# Nanobody replacements against a Shewanella lambda phage enzyme

The starting design is a 122-residue nanobody set against a helical surface of a lambda phage pyridoxal phosphate dependent enzyme from Shewanella, possibly a single domain of that protein. Every structure here is a computed model, and every outcome is a prediction drawn from such models, with nothing measured.

Target sequence: MNKILMSVTNPNGFKLELLLKQLQEEVAEKTARVAHDKSELAEKVKSNNLQIIKLLSEAEALQVESFKLMAAKAPDTGPLGYPRIGK

Starting nanobody: QVQLQESGGGLVQAGGSLRLSCAASGTIDLILTMGWYRQAPGKEREFVATIYLSGIAEYADSVKGRFTISRDNAKNTVYLQMNSLKPEDTAVYYCAVKAFTLSDPYGLRRYWGQGTQVTVSS

Structure prediction before any mutation:
Amino acid sequence: MNKILMSVTNPNGFKLELLLKQLQEEVAEKTARVAHDKSELAEKVKSNNLQIIKLLSEAEALQVESFKLMAAKAPDTGPLGYPRIGK
Amino acid sequence: QVQLQESGGGLVQAGGSLRLSCAASGTIDLILTMGWYRQAPGKEREFVATIYLSGIAEYADSVKGRFTISRDNAKNTVYLQMNSLKPEDTAVYYCAVKAFTLSDPYGLRRYWGQGTQVTVSS
Repeated sequence: MNKILMSVTNPNGFKLELLLKQLQEEVAEKTARVAHDKSELAEKVKSNNLQIIKLLSEAEALQVESFKLMAAKAPDTGPLGYPRIGK
Repeated sequence: QVQLQESGGGLVQAGGSLRLSCAASGTIDLILTMGWYRQAPGKEREFVATIYLSGIAEYADSVKGRFTISRDNAKNTVYLQMNSLKPEDTAVYYCAVKAFTLSDPYGLRRYWGQGTQVTVSS
């Protein structure tokens, strides 16, 4: 199976922050399909899905912050333009 | 069940500034995105700016560097600071939010404000 994320070996893959954003939308849409179901099990699943969306948004923010920090420290010299960590 | 209250529009001379506000209220479990669109007479509604739950913002090319979007999650409010205004910025500006409410049978929906007029004179 091919990798999903953009990298040197998968240059046409998804940028992590964009994938995380898309997942927030899809989990919200999935949760909306069962919004009417008031069973105890369904309410627990919906609650978990809301938490999943919040966690995905935090992950998105961290990825963007990492790119900003790397860009400020050292201009990218790699073939894909990603910031580099370390020397 | 989500209501949007817009404010801050008006008439301003070119080069001036305005700050738009939009407060979302009602039964809201999550606001995924908040943003602004605009529509000039005889034109289609166009994207201006959006801010995500993460705090990351995106802008239309025509407003980058001049407009700044921000959100206050405690107040469920989005702001648009518009600087260096030009006559081509003249439009009705609409607040838009994509919000999820567990009590709403449709769940995740986009809600629109009534619009506020921004007029930039030369």

Residues are numbered sequentially along each chain, without an antibody numbering scheme.

In CDR1, L30 rests on target L50, I53 and K54, while L32 lies against target E25. In CDR2, Y52 meets target K21, and L53, S54 and I56 cover the target's stretch from K54 to V64. Binder S54 hydrogen bonds to target E60, and binder E58 forms a salt bridge with target K21. In CDR3, K98 pairs with target E25, while F100, L102 and L108 between them cover target A28, T31, A32, K46 and L50.

Each trial is made on the working design, the best so far, and compared with it.

## Trial 1: F100→S

F100→S in CDR3 reduces predicted binding. The phenylalanine lies on a largely nonpolar patch formed by target T31, A32 and L50, and with serine the nanobody has no reliable pose. A small, polar side chain probably covers this patch poorly. F100 stays.

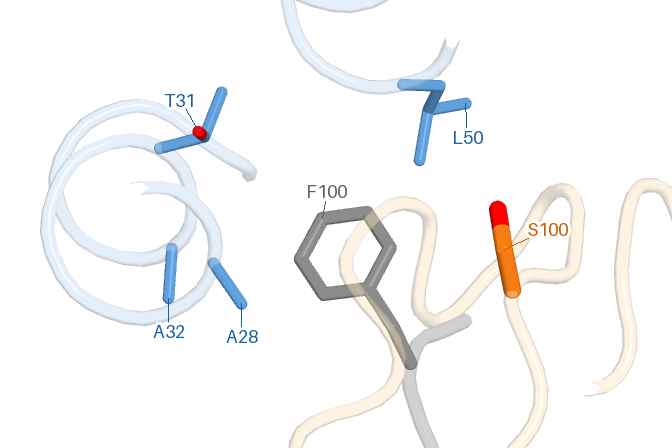
F100→S, with the old side chain in gray, the new one in orange, and target A28, T31, A32 and L50 in blue. Here and below, any dashes link polar atoms that lie close in one sampled model; a bond that most other predictions lack is treated as absent in the text.

## Trial 2: S103→T

Predicted binding is unchanged by S103→T in CDR3. Serine only grazes target K38, and threonine finds no lasting partner, so the added methyl group seems to have nothing to work on. Binder L102 slips off target L50 at no evident cost. The replacement is not kept.

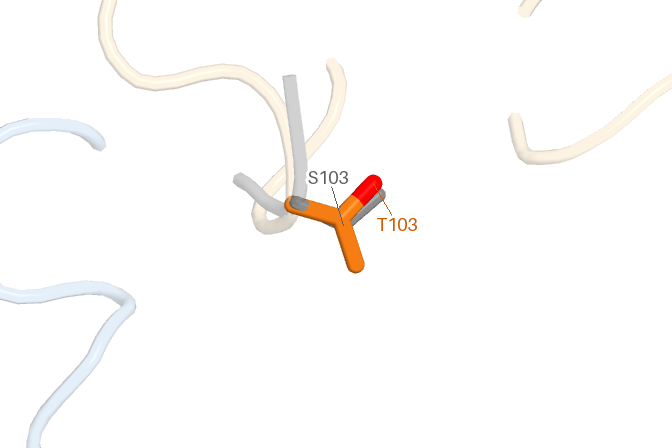
S103→T, with no target residue near enough to draw.

## Trial 3: L102→M

With L102→M in CDR3, predicted binding is again unchanged. Methionine lies against target K46 and L50 just as leucine does. Either nonpolar side chain appears able to meet the target's leucine and the hydrocarbon stem of its lysine. The working design retains L102.

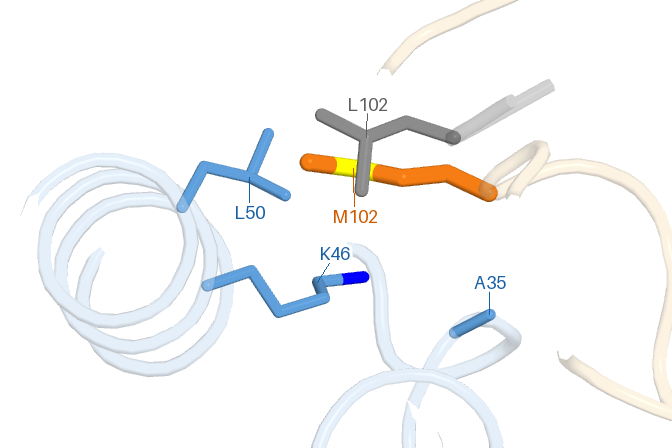
L102→M beside target A35, K46 and L50.

## Trial 4: G107→P

G107→P in CDR3 improves predicted binding. Glycine hardly reaches target A32 and A35, whereas the proline ring settles against both. Alanines leave room for a close approach, and proline may also help by stiffening the loop.

Binder F100 gains target A28, while binder L30 and L102 lose target L50 and binder L32 leaves target E25. P107 enters the working design.

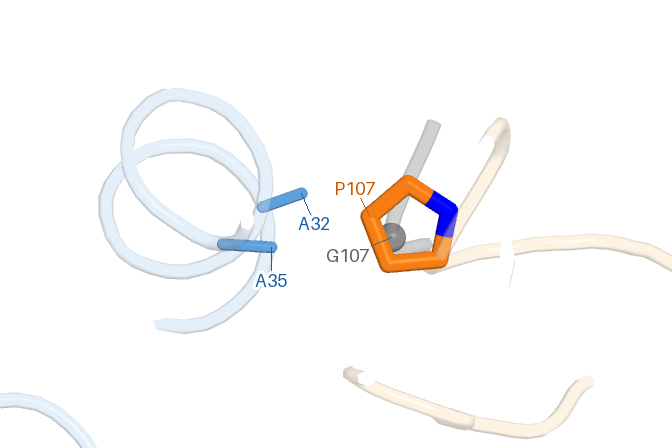
G107→P beside target A32 and A35.

## Trial 5: Y52→F

Y52→F in CDR2 leaves predicted binding unchanged. Both aromatic rings lean on target K21, which suggests that the tyrosine hydroxyl contributes little in this pose. Y52 stays.

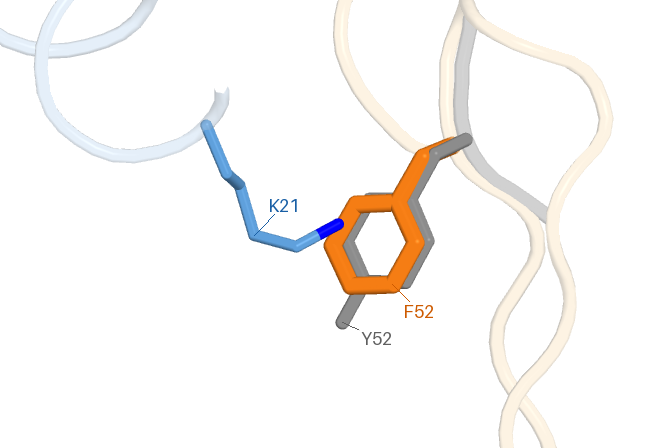
Y52→F beside target K21.

## Trial 6: L30→W

Predicted binding is greatly reduced by L30→W in CDR1. Leucine sits against target I53 and K54, but the tryptophan variant cannot be placed with confidence. Since both residues are hydrophobic, the likely trouble is shape: the broad, rigid indole may not fit so close to the helix. L30 is retained.

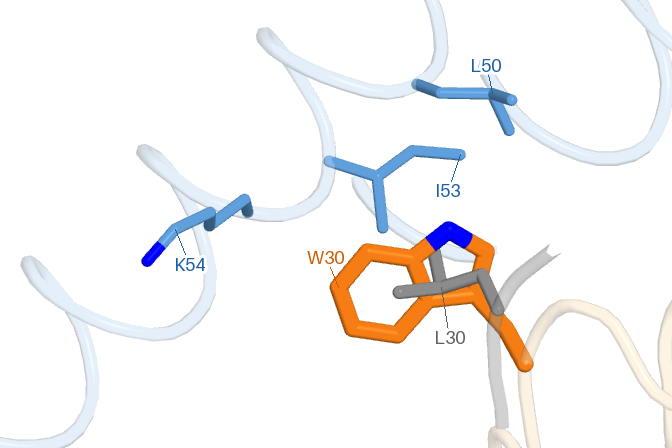
L30→W with target L50, I53 and K54.

## Trial 7: F100→R

F100→R in CDR3 sharply reduces predicted binding. Phenylalanine now covers target A28, T31, A32 and L50, and arginine yields no dependable pose. None of those residues offers a negative charge, so burying a guanidinium group among them is probably costly. The replacement is dropped.

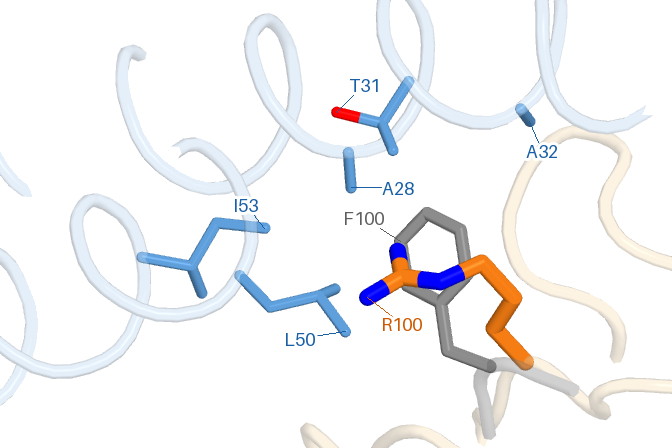
F100→R laid onto the earlier pose, with target A28, T31, A32, L50 and I53.

## Trial 8: F100→H

With F100→H, predicted binding is also greatly reduced. Histidine keeps a flat ring at this CDR3 position, yet the model no longer settles on a trustworthy pose. Together with serine and arginine, this suggests that the patch around target A28, T31, A32 and L50 disfavors polar groups, even aromatic ones. The working design keeps F100.

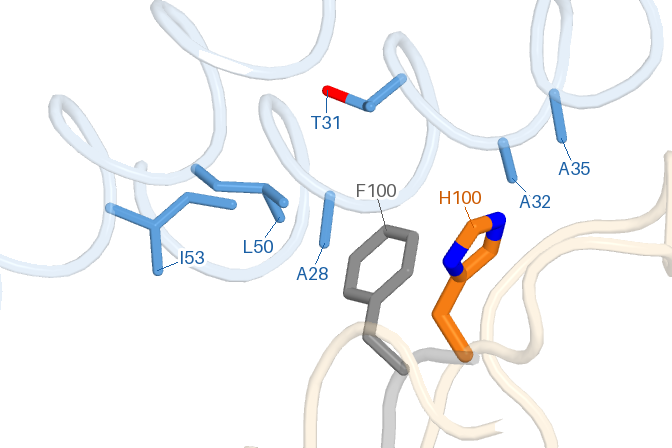
F100→H among target A28, T31, A32, A35, L50 and I53.

## Trial 9: K98→R

Predicted binding is improved by K98→R in CDR3. Lysine makes a salt bridge with target E25. Arginine preserves it, adds a hydrogen bond to target Q24 and lies along target K21, despite the nearby like charge. Its guanidinium group can serve several partners at once, which plausibly suits this polar site.

The pose also shifts. Binder L32 moves onto target I53 and S57, and binder Y52 leaves target K21 to hydrogen bond with target E60. Binder L30 loses target I53, and binder L53 loses target S57. Some of the gain may come from this rearrangement. R98 is carried forward.

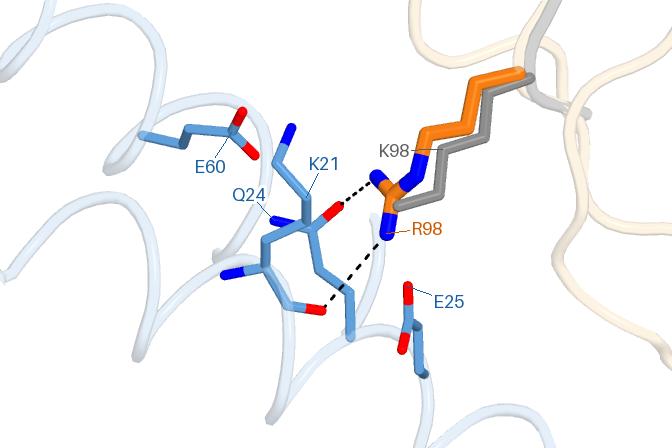
K98→R with target K21, Q24, E25 and E60, the old binder laid onto the new pose.

## Trial 10: Y52→M

Y52→M in CDR2 greatly reduces predicted binding. In the shifted pose, tyrosine hydrogen bonds to target E60 and presses against target E60, A61 and I85. Methionine still touches E60 and A61 but gives up the hydrogen bond and I85. Binder L32, L53 and I56 also lose their contacts with target S57, K54 and L62, respectively.

The ring, the hydroxyl or both may matter. Phenylalanine was tolerated only in the earlier pose, so it cannot settle the question. Y52 stays.

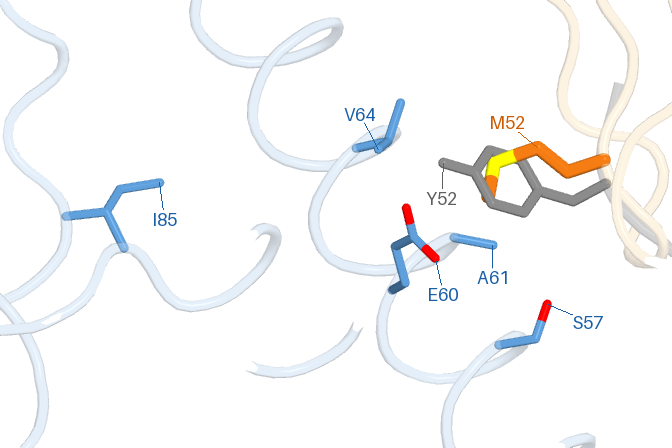
Y52→M with target S57, E60, A61, V64 and I85.

## Trial 11: L53→F

After L53→F in CDR2, predicted binding is unchanged. Leucine and phenylalanine both rest on target K54, so the site seems to accept either nonpolar shape. Binder S54 gains side-chain and backbone hydrogen bonds to target E58, but these bring no clear benefit. L53 remains.

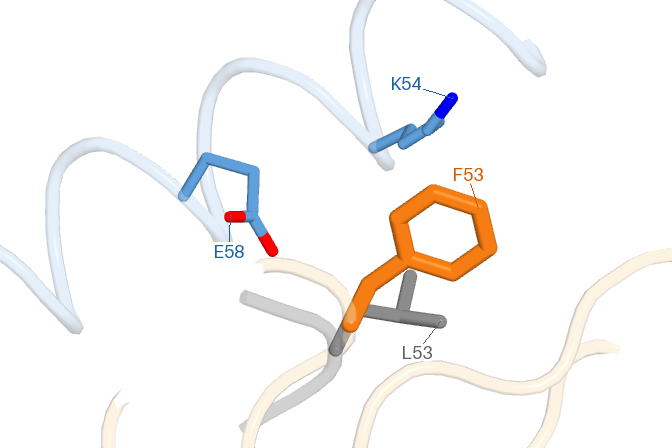
L53→F beside target K54 and E58.

## Trial 12: R98→L

Predicted binding is strongly reduced by R98→L in CDR3. Leucine cannot form arginine's salt bridge to target E25 or its hydrogen bond to target Q24, and it makes no stable contact of its own.

The pose shifts, undoing the earlier rearrangement. Binder Y52 trades its bond to target E60 for contact with target K21, and binder L32 leaves target I53 and S57, which binder L30 and L53 regain. Arginine thus appears to anchor the newer pose, and it is retained.

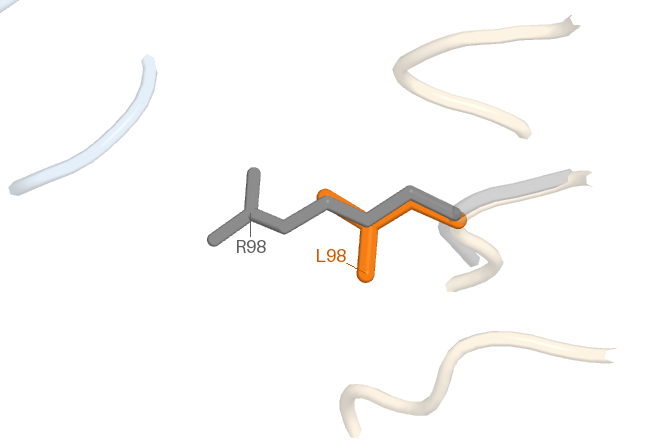
R98→L, with the old binder laid onto the new pose and no target residue close enough to show.

## Trial 13: F100→V

F100→V in CDR3 improves predicted binding. Phenylalanine at this stage touches target A28, T31 and I53, while valine touches only I53. Around it, binder D29 reaches target L50, binder L30 regains target I53, and binder L102 meets target K46.

A compact side chain may let the neighboring loops sit closer. Unlike serine, arginine and histidine, valine is wholly nonpolar, so hydrophobic character seems to matter more here than bulk. V100 joins the working design.

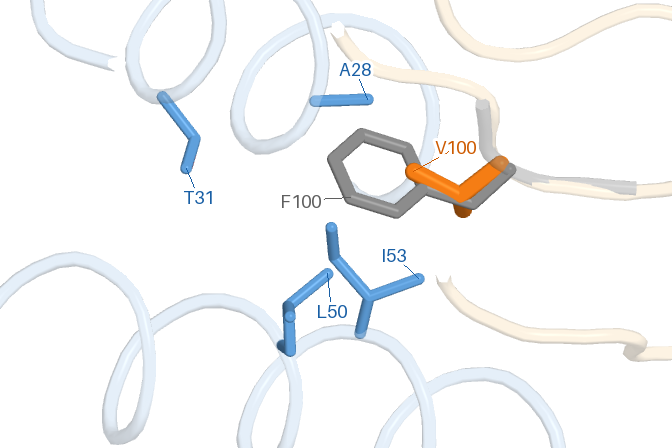
F100→V with target A28, T31, L50 and I53.

## Trial 14: L108→K

With L108→K in CDR3, predicted binding is reduced. Leucine lies across target Q24, E25 and A28, whereas lysine holds no consistent contact, even with the acidic E25. Binder L102 loses target A35 and K46, and binder P107 loses target A28.

Salt bridges appear from binder R98 to target E60 and from binder R109 to target E25, and binder V100 reaches target L50. These apparently do not make up for the lost packing. L108 stays.

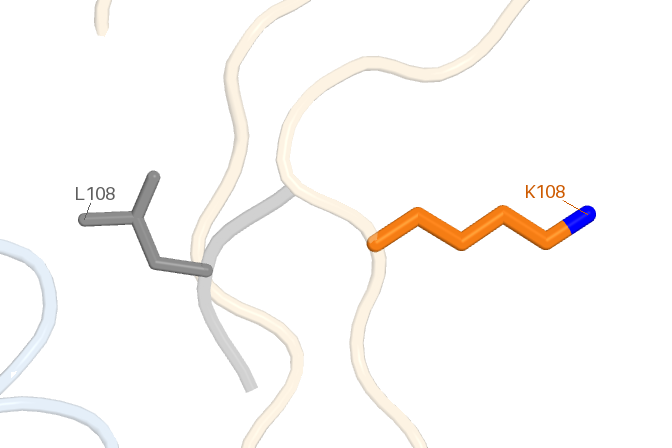
L108→K, with the old binder laid onto the new pose and no target residue within drawing range.

## Trial 15: L102→D

L102→D in CDR3 reduces predicted binding. Leucine now spans target T31, A32, A35 and K46. Aspartate keeps none of these contacts and forms no lasting salt bridge with K46. Given that methionine was tolerated earlier, this position probably needs nonpolar reach, which a short, charged side chain lacks. L102 is kept.

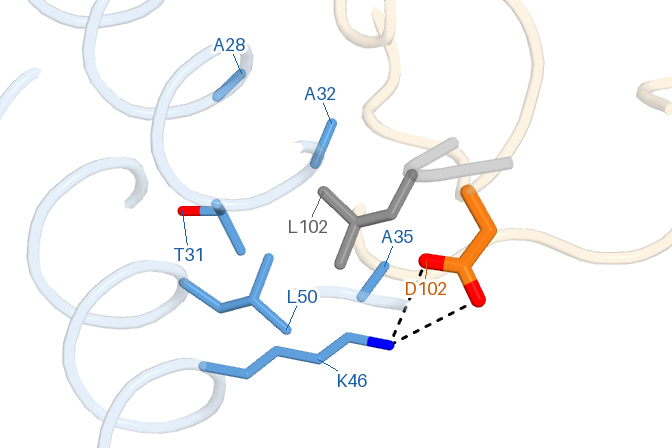
L102→D with target A28, T31, A32, A35, K46 and L50.

## Trial 16: L32→G

Predicted binding is greatly reduced by L32→G in CDR1. Leucine rests on target I53 and S57, and glycine has no side chain to take its place. Binder L108 also loses target A28. The resulting gap, perhaps along with a looser loop, may unsettle the wider interface. L32 remains.

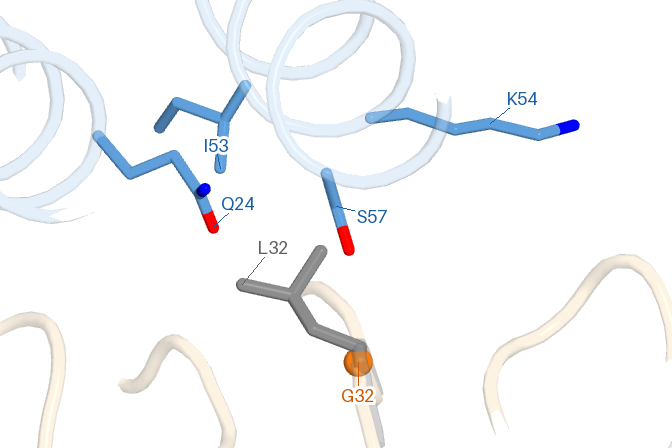
L32→G with target Q24, I53, K54 and S57.

## The final design

The best design is that of trial 13, carrying K98→R/F100→V/G107→P. Its predicted binding is greatly improved over the start, and its interface is modeled with confidence.

Final nanobody: QVQLQESGGGLVQAGGSLRLSCAASGTIDLILTMGWYRQAPGKEREFVATIYLSGIAEYADSVKGRFTISRDNAKNTVYLQMNSLKPEDTAVYYCAVRAVTLSDPYPLRRYWGQGTQVTVSS

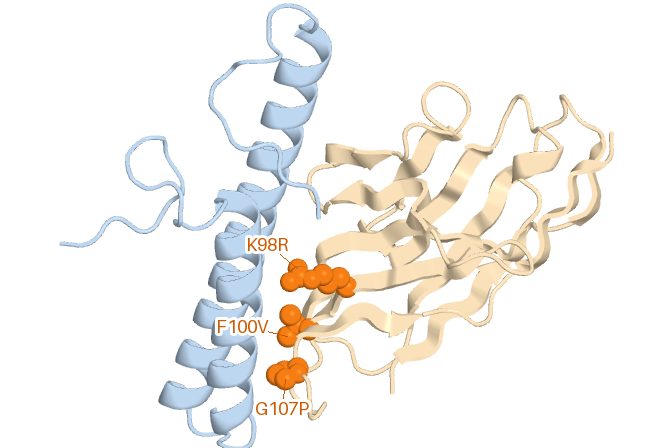
The whole final complex, with the target in pale blue, the binder in pale orange and the side chains that differ from the start as orange spheres.

## What this target wants from a binder

The predictions favor nonpolar packing along the target's helices, secured by a few polar anchors. One anchor is arginine at binder position 98, engaging target Q24 and E25. Another is tyrosine at binder position 52, which bonds to target E60 and lies on target A61 and V64.

Around target I53, the models favor aliphatic side chains of modest size: binder L30, L32 and V100. Binder L102, P107 and L108 cover the target's face from Q24 to A35, with L102 also reaching target K46. Earlier poses tolerate methionine at binder position 102 and phenylalanine at 53, while threonine at 103 adds nothing.

The choices predicted to weaken binding are polar or charged residues at binder position 100, aspartate at 102, lysine at 108, tryptophan at 30, glycine at 32, methionine at 52 and leucine at 98. A nearby opposite charge on the target does not, in these models, justify giving up a well-seated leucine.